Biochemist: The target is the mRNA interferase RelE/StbE from Nocardiopsaceae: MTNEGSRVFEVVFDGRAGKELGKLDKPVARRVYAAVMALAEEPRPEGGRRLSGHTDLWRIRVDDHRVVYSIDDGRLVVVALRVAHRRGVYRKL

The starting binder is a nanobody: EVQLVESGGGVVQPGGSLRLSCAASGFTLKDNFMYWYRQAAGIERELIASIIPGDIIEYADSVKGRFTISRDNSENTMYLQMNSLRAEDTGLYYCVKSDRVLPARSVRSAFGHWGQGTLVTVSS

Modelled complex:
């Protein structure tokens, strides 16, 4: 659905995030992918949080996993950078 | 070295079927984001189907229900089964590999490896 006054971001998966997505159980992978694609219309969702110590990194939680992503408002791009179990994802950037 | 070779294009009547193949080498298909794009004369490239890690498959609305993307991991080959073909499906069809998700509406992406294309002509 397109809102005439809303900006829609392009969504990109980094190669690492893509490989990590492929290692998940298929139902989880589908939910992660859907959550990441939803960032196109709202890159800062209610469940999203900025990562401490990083200028433009954010994370969302999907099941027991977290997606670390970046937002480029100037280019209207969101890049999913990592997909990992929640205990380790953002410390490995 | 990454290589993508499309085949299976040809001339077909409206309502007919074609099966396109994309033979890949230099990487493992199932671990990568793979796409079919097409380009009609005078029009920007259109993303029509994708298959990505986790076996997540998506289609453009224009082909949904008529086209089926699949892959054979043992042959490292991706396919596009095209049924109920229409004149507007005429174009050059490209197999694309990218480590990044190409946006469904982006026609300006230069990322990834592109095959040479295979021509599909739907005419009576």
């Amino acid at each position: 659905m397109t809102n005439e006054g809303s900006r829609v971001f392009e969504v990109v998966f980094d190669g690492r995030a893509g490989k990590e997505l492929g290692k998940l159980d298929k139902p989880v992978a589908r939910r992660v992918y859907a959550a990441v694609m939803a960032l196109a219309e709202e890159p800062r969702p209610e469940g999203g949080r900025r990562l401490s110590g990083h200028t433009d990194l954010w994370r969302i939680r999907v099941d027991d996993h977290r997606v670390v992503y970046s937002i480029d408002d100037g280019r209207l791009v969101v890049v999913a950078l990592r997909v990992a179990h929640r205990r380790g994802v953002y410390r490995k950037l | 070295e990454v290589q993508l070779v499309e085949s299976g294009g040809g001339v077909v009547q409206p309502g007919g079927s074609l099966r396109l193949s994309c033979a890949a080498s230099g990487f493992t298909l199932k671990d990568n984001f793979m796409y079919w794009y097409r380009q009609a004369a005078g029009i920007e490239r259109e993303l029509i189907a994708s298959i990505i890690p986790g076996d997540i498959i998506e289609y453009a609305d224009s082909v949904k229900g008529r086209f089926t993307i699949s892959r054979d991991n043992s042959e490292n080959t991706m396919y596009l089964q095209m049924n109920s073909l229409r004149a507007e499906d005429t174009g050059l069809y490209y197999c694309v590999k990218s480590d990044r998700v190409l946006p469904a509406r982006s026609v300006r992406s230069a990322f990834g490896h592109w095959g040479q294309g295979t021509l599909v002509t739907v005419s009576s």

Structural biologist: All structures and binding effects here are predictions, not experimental findings.

Biochemist: Numbering sequentially along each chain, does the binder attach better after D31Y and R100M?

Structural biologist: No, it is predicted to attach about as before, so neither is kept. In CDR1, Tyr31 rests against the target's Lys19, Gly22 and Lys23, where aspartate only grazes Lys19. In CDR3, methionine covers target Val12 as arginine does. The extra contact brings no evident net gain.

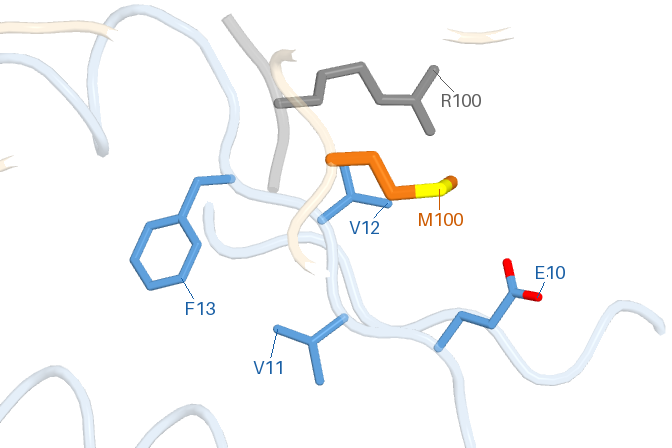
R100M near target Val12 and Phe13, with the old side chain gray, the new one orange and the target blue. The close-ups each come from a single predicted structure, whose polar contacts are dashed; the description keeps to bonds found in a majority of the models.

Biochemist: Does G112A bring stronger binding?

Structural biologist: No, modelled binding roughly matches the start, which stays. Neither residue at this CDR3 position makes lasting contact with the target.

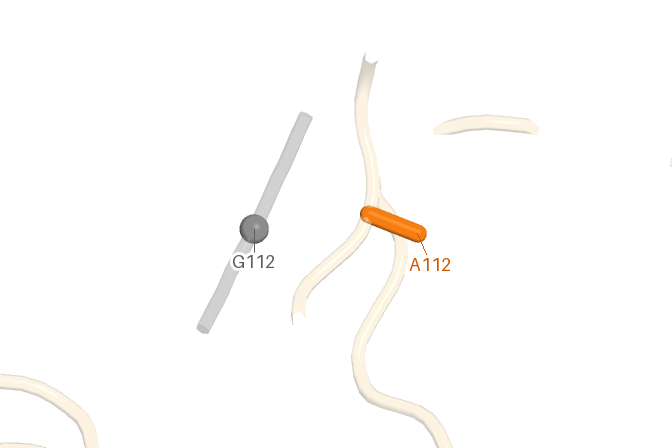
G112A, with no target residue close enough to draw.

Biochemist: Does D99N, also in CDR3, favour binding or disfavour it?

Structural biologist: It favours predicted binding, and this mutant becomes the best design so far. Aspartate hardly reaches target Phe13, whereas Asn99 hydrogen-bonds to that residue's backbone through both its own backbone and its side chain. An amide can donate a hydrogen bond where a carboxylate cannot, which may explain the gain.

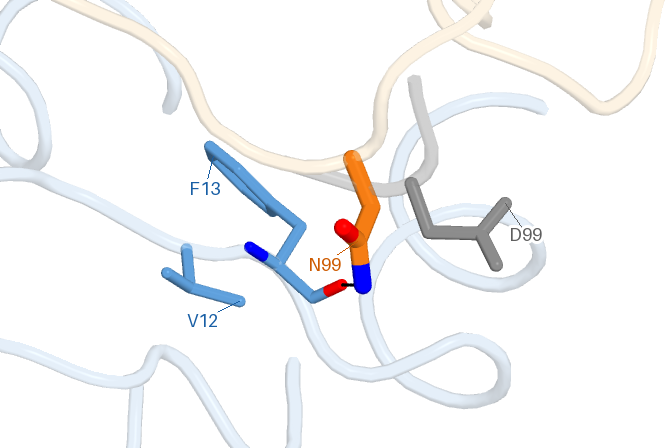
D99N beside target Val12 and Phe13, with the old binder laid onto the new pose.

Biochemist: Would N99V with F111K improve, impair or maintain binding?

Structural biologist: Likely impair it, so both are dropped. The mutant has no reliable predicted placement. Valine cannot make asparagine's side-chain bond to target Phe13, but replacing binder Phe111 could also matter, although it has no steady target contact.

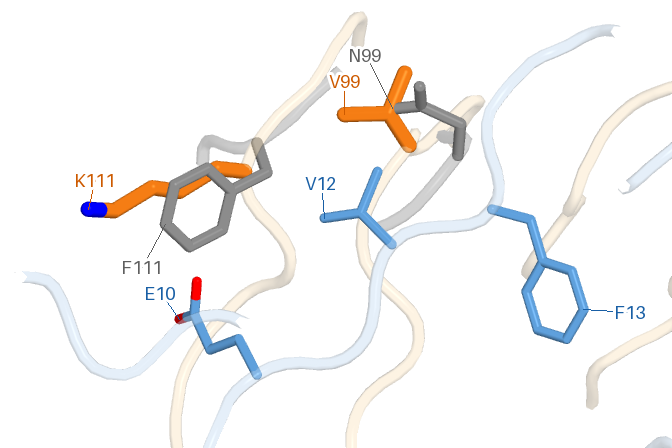
N99V and F111K with target Glu10, Val12 and Phe13.

Biochemist: Does the I56W mutant outperform the best design so far?

Structural biologist: No, it is predicted to do far worse. Ile56, in CDR2, nestles against the target's helical residues Leu21, Ala29, Arg30 and Tyr33. Tryptophan may be too bulky there, though no trustworthy pose emerges to show it.

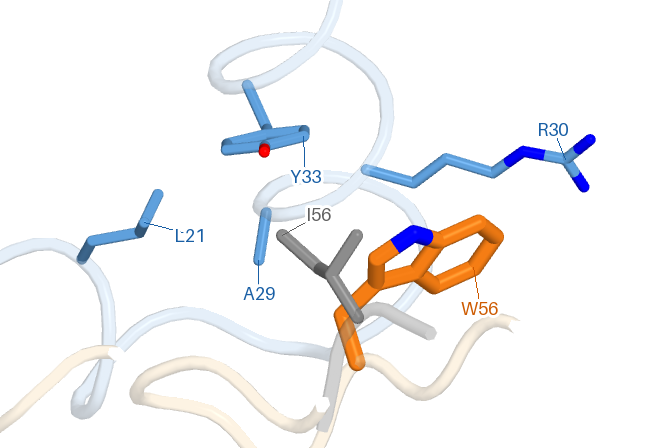
I56W among target Leu21, Ala29, Arg30 and Tyr33.

Biochemist: Does the binder attach better after P53R?

Structural biologist: No, computed attachment is far poorer, and the binder's position becomes uncertain. Its Pro53 lies against target Gly18. Glycine lets a partner come very close to a helix, probably leaving little room for a long, charged arginine.

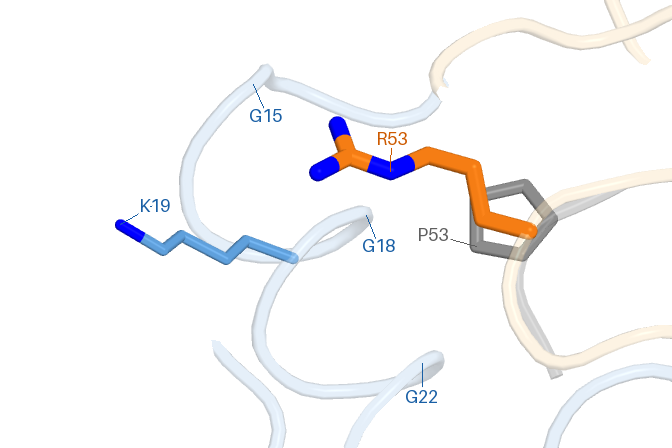
P53R near target Gly15, Gly18, Lys19 and Gly22.

Biochemist: Does P53A strengthen binding?

Structural biologist: No, predicted binding weakens, so proline stays. Alanine only brushes target Gly18, Leu21 and Gly22, and binder Asn99 loses its side-chain bond to target Phe13. Proline's compact ring may both fill the space and steady the loop.

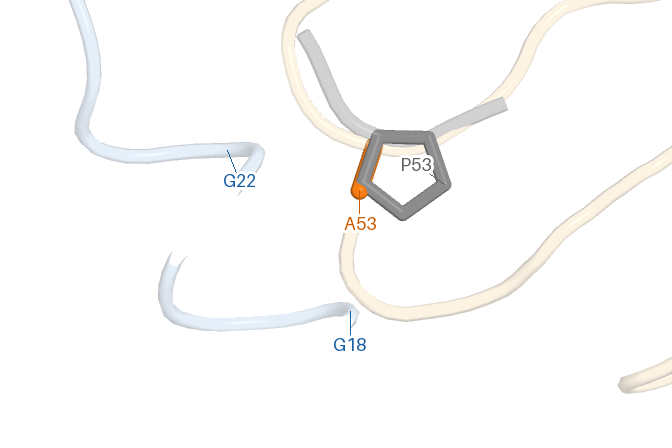
P53A beside target Gly18 and Gly22.

Biochemist: Do E58A and P103E together favour binding?

Structural biologist: They disfavour it in the model and are discarded. Binder position 58 loses a faint contact with target Tyr33, while 103 has no stable contact before or after. These small changes do not explain the decline.

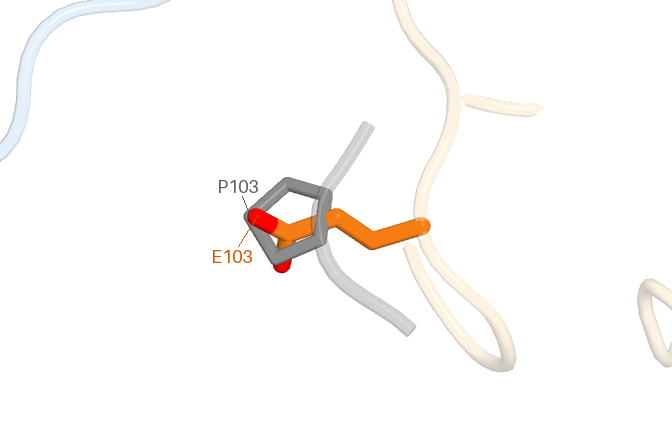
P103E, with the old binder laid onto the new pose and no target residue near enough to draw.

Biochemist: What is your estimate for I57K?

Structural biologist: It likely maintains predicted binding, and is not kept. A glancing contact with target Arg30 disappears. Elsewhere, binder Asp31 settles against target Lys19, while binder Asp55 stops packing against target Lys26. Position 57 seems peripheral.

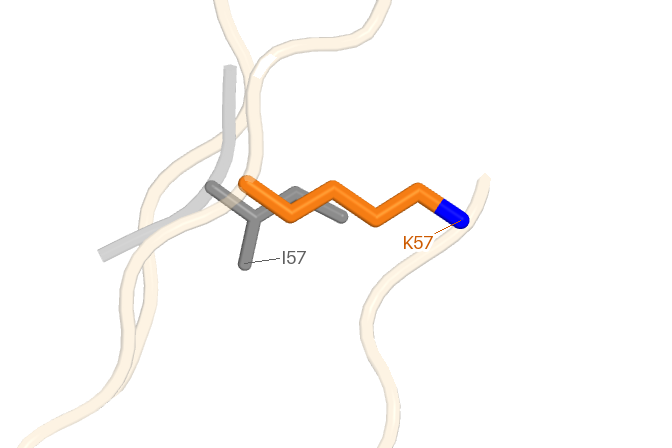
I57K, with no target residue in drawing range.

Biochemist: Does I57T with N99D outperform the best design so far?

Structural biologist: No, it underperforms in the prediction. Thr57 makes no steady contact, and Asp99 gives up the hydrogen bonds to target Phe13. Binder Asp55 also loses its packing and salt bridge with target Lys26, although binder Arg105 now meets target Val8. Undoing D99N is the likelier cause, since that replacement helps on its own.

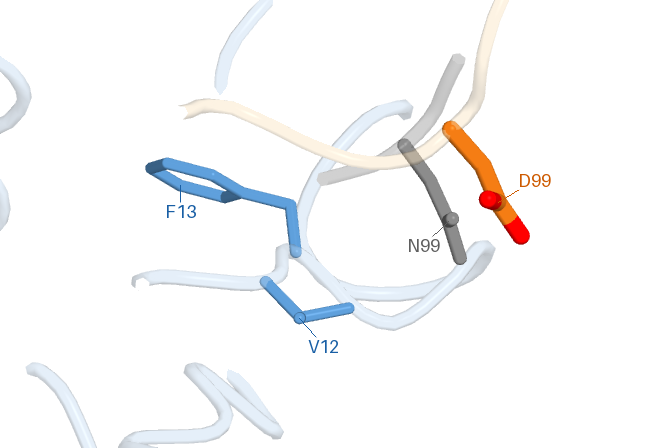
N99D beside target Val12 and Phe13.

Biochemist: Is attachment better after N99L?

Structural biologist: No, it is predicted to be worse, so asparagine remains. Leucine keeps the backbone-to-backbone bond with target Phe13 and adds contact with target Gly15, but lacks the side-chain bond. Hydrophobic packing seems a poor substitute for the amide.

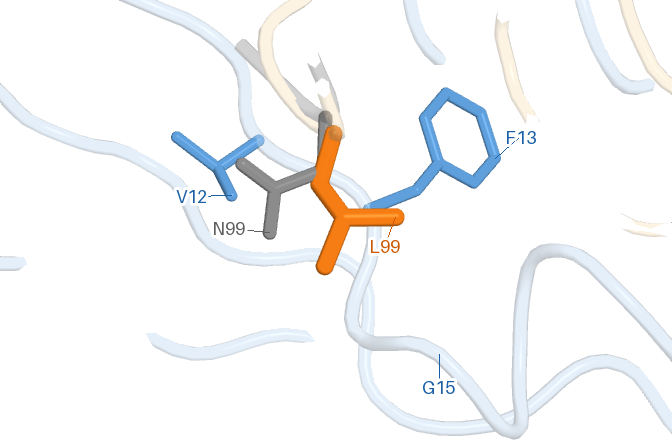
N99L with target Val12, Phe13 and Gly15.

Biochemist: Do D55I and R100G bring stronger binding?

Structural biologist: No, modelled binding weakens greatly, with no dependable pose. In the best design so far, Asp55 forms a salt bridge with target Lys26, while Arg100 forms one with target Glu10 and lies against target Val12. Neither new residue can pair with a charge, but their effects cannot be separated.

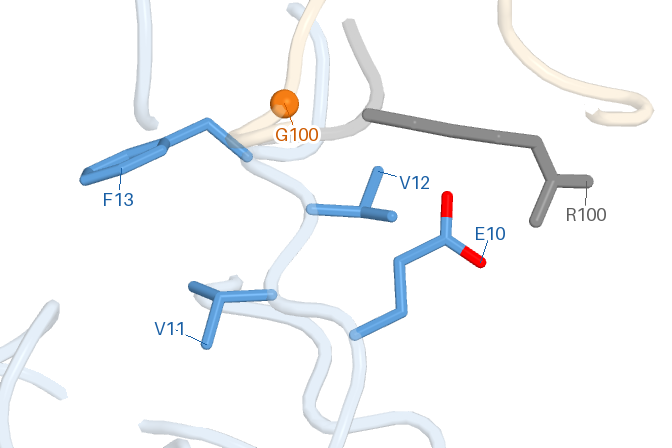
R100G beside target Glu10, Val11, Val12 and Phe13.

Biochemist: Does I52E with N99Y favour binding or disfavour it?

Structural biologist: It strongly disfavours predicted binding, and the mutant cannot be placed reliably. Glutamate puts a charge where binder Ile52 meets target Tyr33, and a bulky ring replaces the amide that bonds to target Phe13. Either could be responsible.

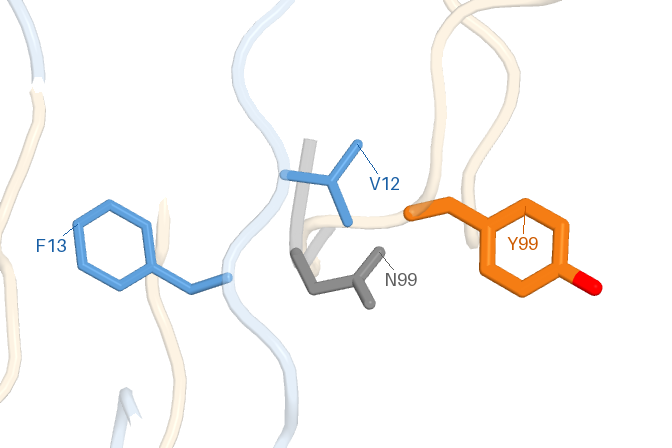
N99Y near target Val12 and Phe13, with the mutant laid onto the earlier pose.

Biochemist: Would I56P improve, impair or maintain binding?

Structural biologist: It is expected to impair it severely, so D99N is still the only replacement kept. No convincing pose emerges. Proline probably cannot reproduce isoleucine's fit against target Leu21, Ala29, Arg30 and Tyr33, and may distort CDR2.

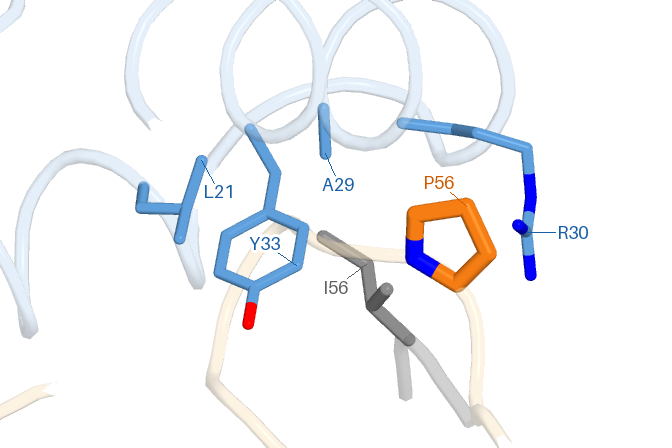
I56P among target Leu21, Ala29, Arg30 and Tyr33, with the mutant laid onto the earlier pose.

Biochemist: Does I52F with E58K outperform the best design so far?

Structural biologist: Yes, by a wide predicted margin, and both are carried forward. Phe52 contacts target Tyr33 as isoleucine does, and Lys58 lies against that same tyrosine, which glutamate only skims. Binder Asp31 and Pro53 also gain contacts with target Lys19 and Leu21, respectively. Aromatic rings interact well with both other rings and positive charges, so either replacement might contribute.

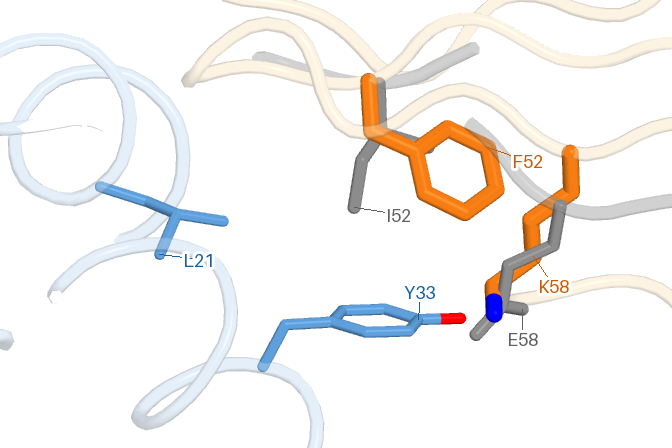
I52F and E58K with target Leu21 and Tyr33.

Biochemist: Does the binder attach better after R108N?

Structural biologist: Yes, it is predicted to attach better, and the replacement stays. Neither residue at this CDR3 position steadily touches the target, and binder Lys58 loses its packing against target Tyr33, so the contacts do not explain the gain.

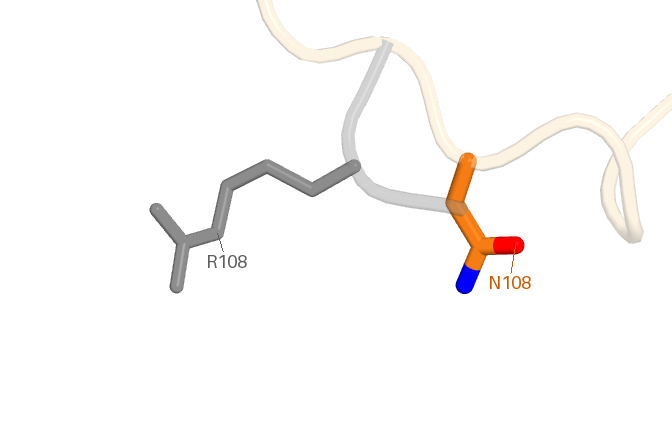
R108N, with no target residue close enough to show.

Biochemist: Which design is best overall?

Structural biologist: The one carrying I52F, E58K, D99N and R108N, with a confidently modelled interface and far better predicted binding than the start: EVQLVESGGGVVQPGGSLRLSCAASGFTLKDNFMYWYRQAAGIERELIASIFPGDIIKYADSVKGRFTISRDNSENTMYLQMNSLRAEDTGLYYCVKSNRVLPARSVNSAFGHWGQGTLVTVSS

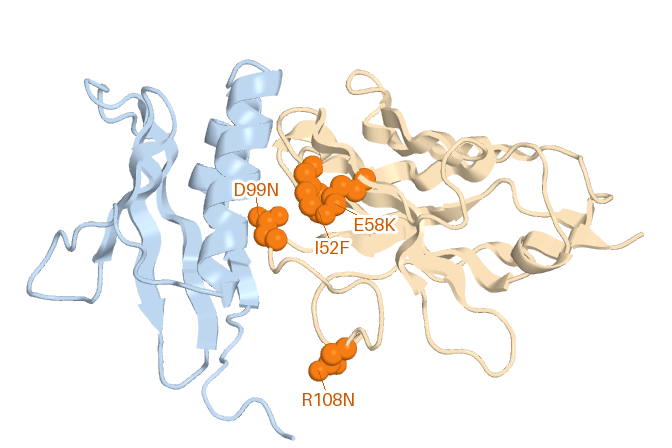
The final complex, with the target pale blue, the binder pale orange and the changed side chains as orange spheres.

Biochemist: What does this target want from a binder?

Structural biologist: Against the target's helices, the predictions favour a close-fitting CDR2: compact Pro53 on target Gly18 and Leu21, branched Ile56 on target Ala29, Arg30 and Tyr33, and acidic Asp55 opposite target Lys26. They also favour an aromatic residue at binder position 52, against target Tyr33, together with lysine at 58.

Along the target's strand, they favour backbone pairing by CDR3, with Asn99 bonded to target Phe13 and hydrophobic Val101 to target Val11. Asparagine is the best residue tried at 99, although its side-chain bond is absent from the final model. Binder Arg100 pairs with target Glu10, though methionine is tolerated in the starting design alongside D31Y. Binder Phe33, never varied, spans both regions by touching target Phe13 and Tyr33.

The predictions argue against tryptophan or proline at binder position 56, arginine or alanine at 53, acidic or hydrophobic residues at 99, and removing the charges at 55 and 100 together.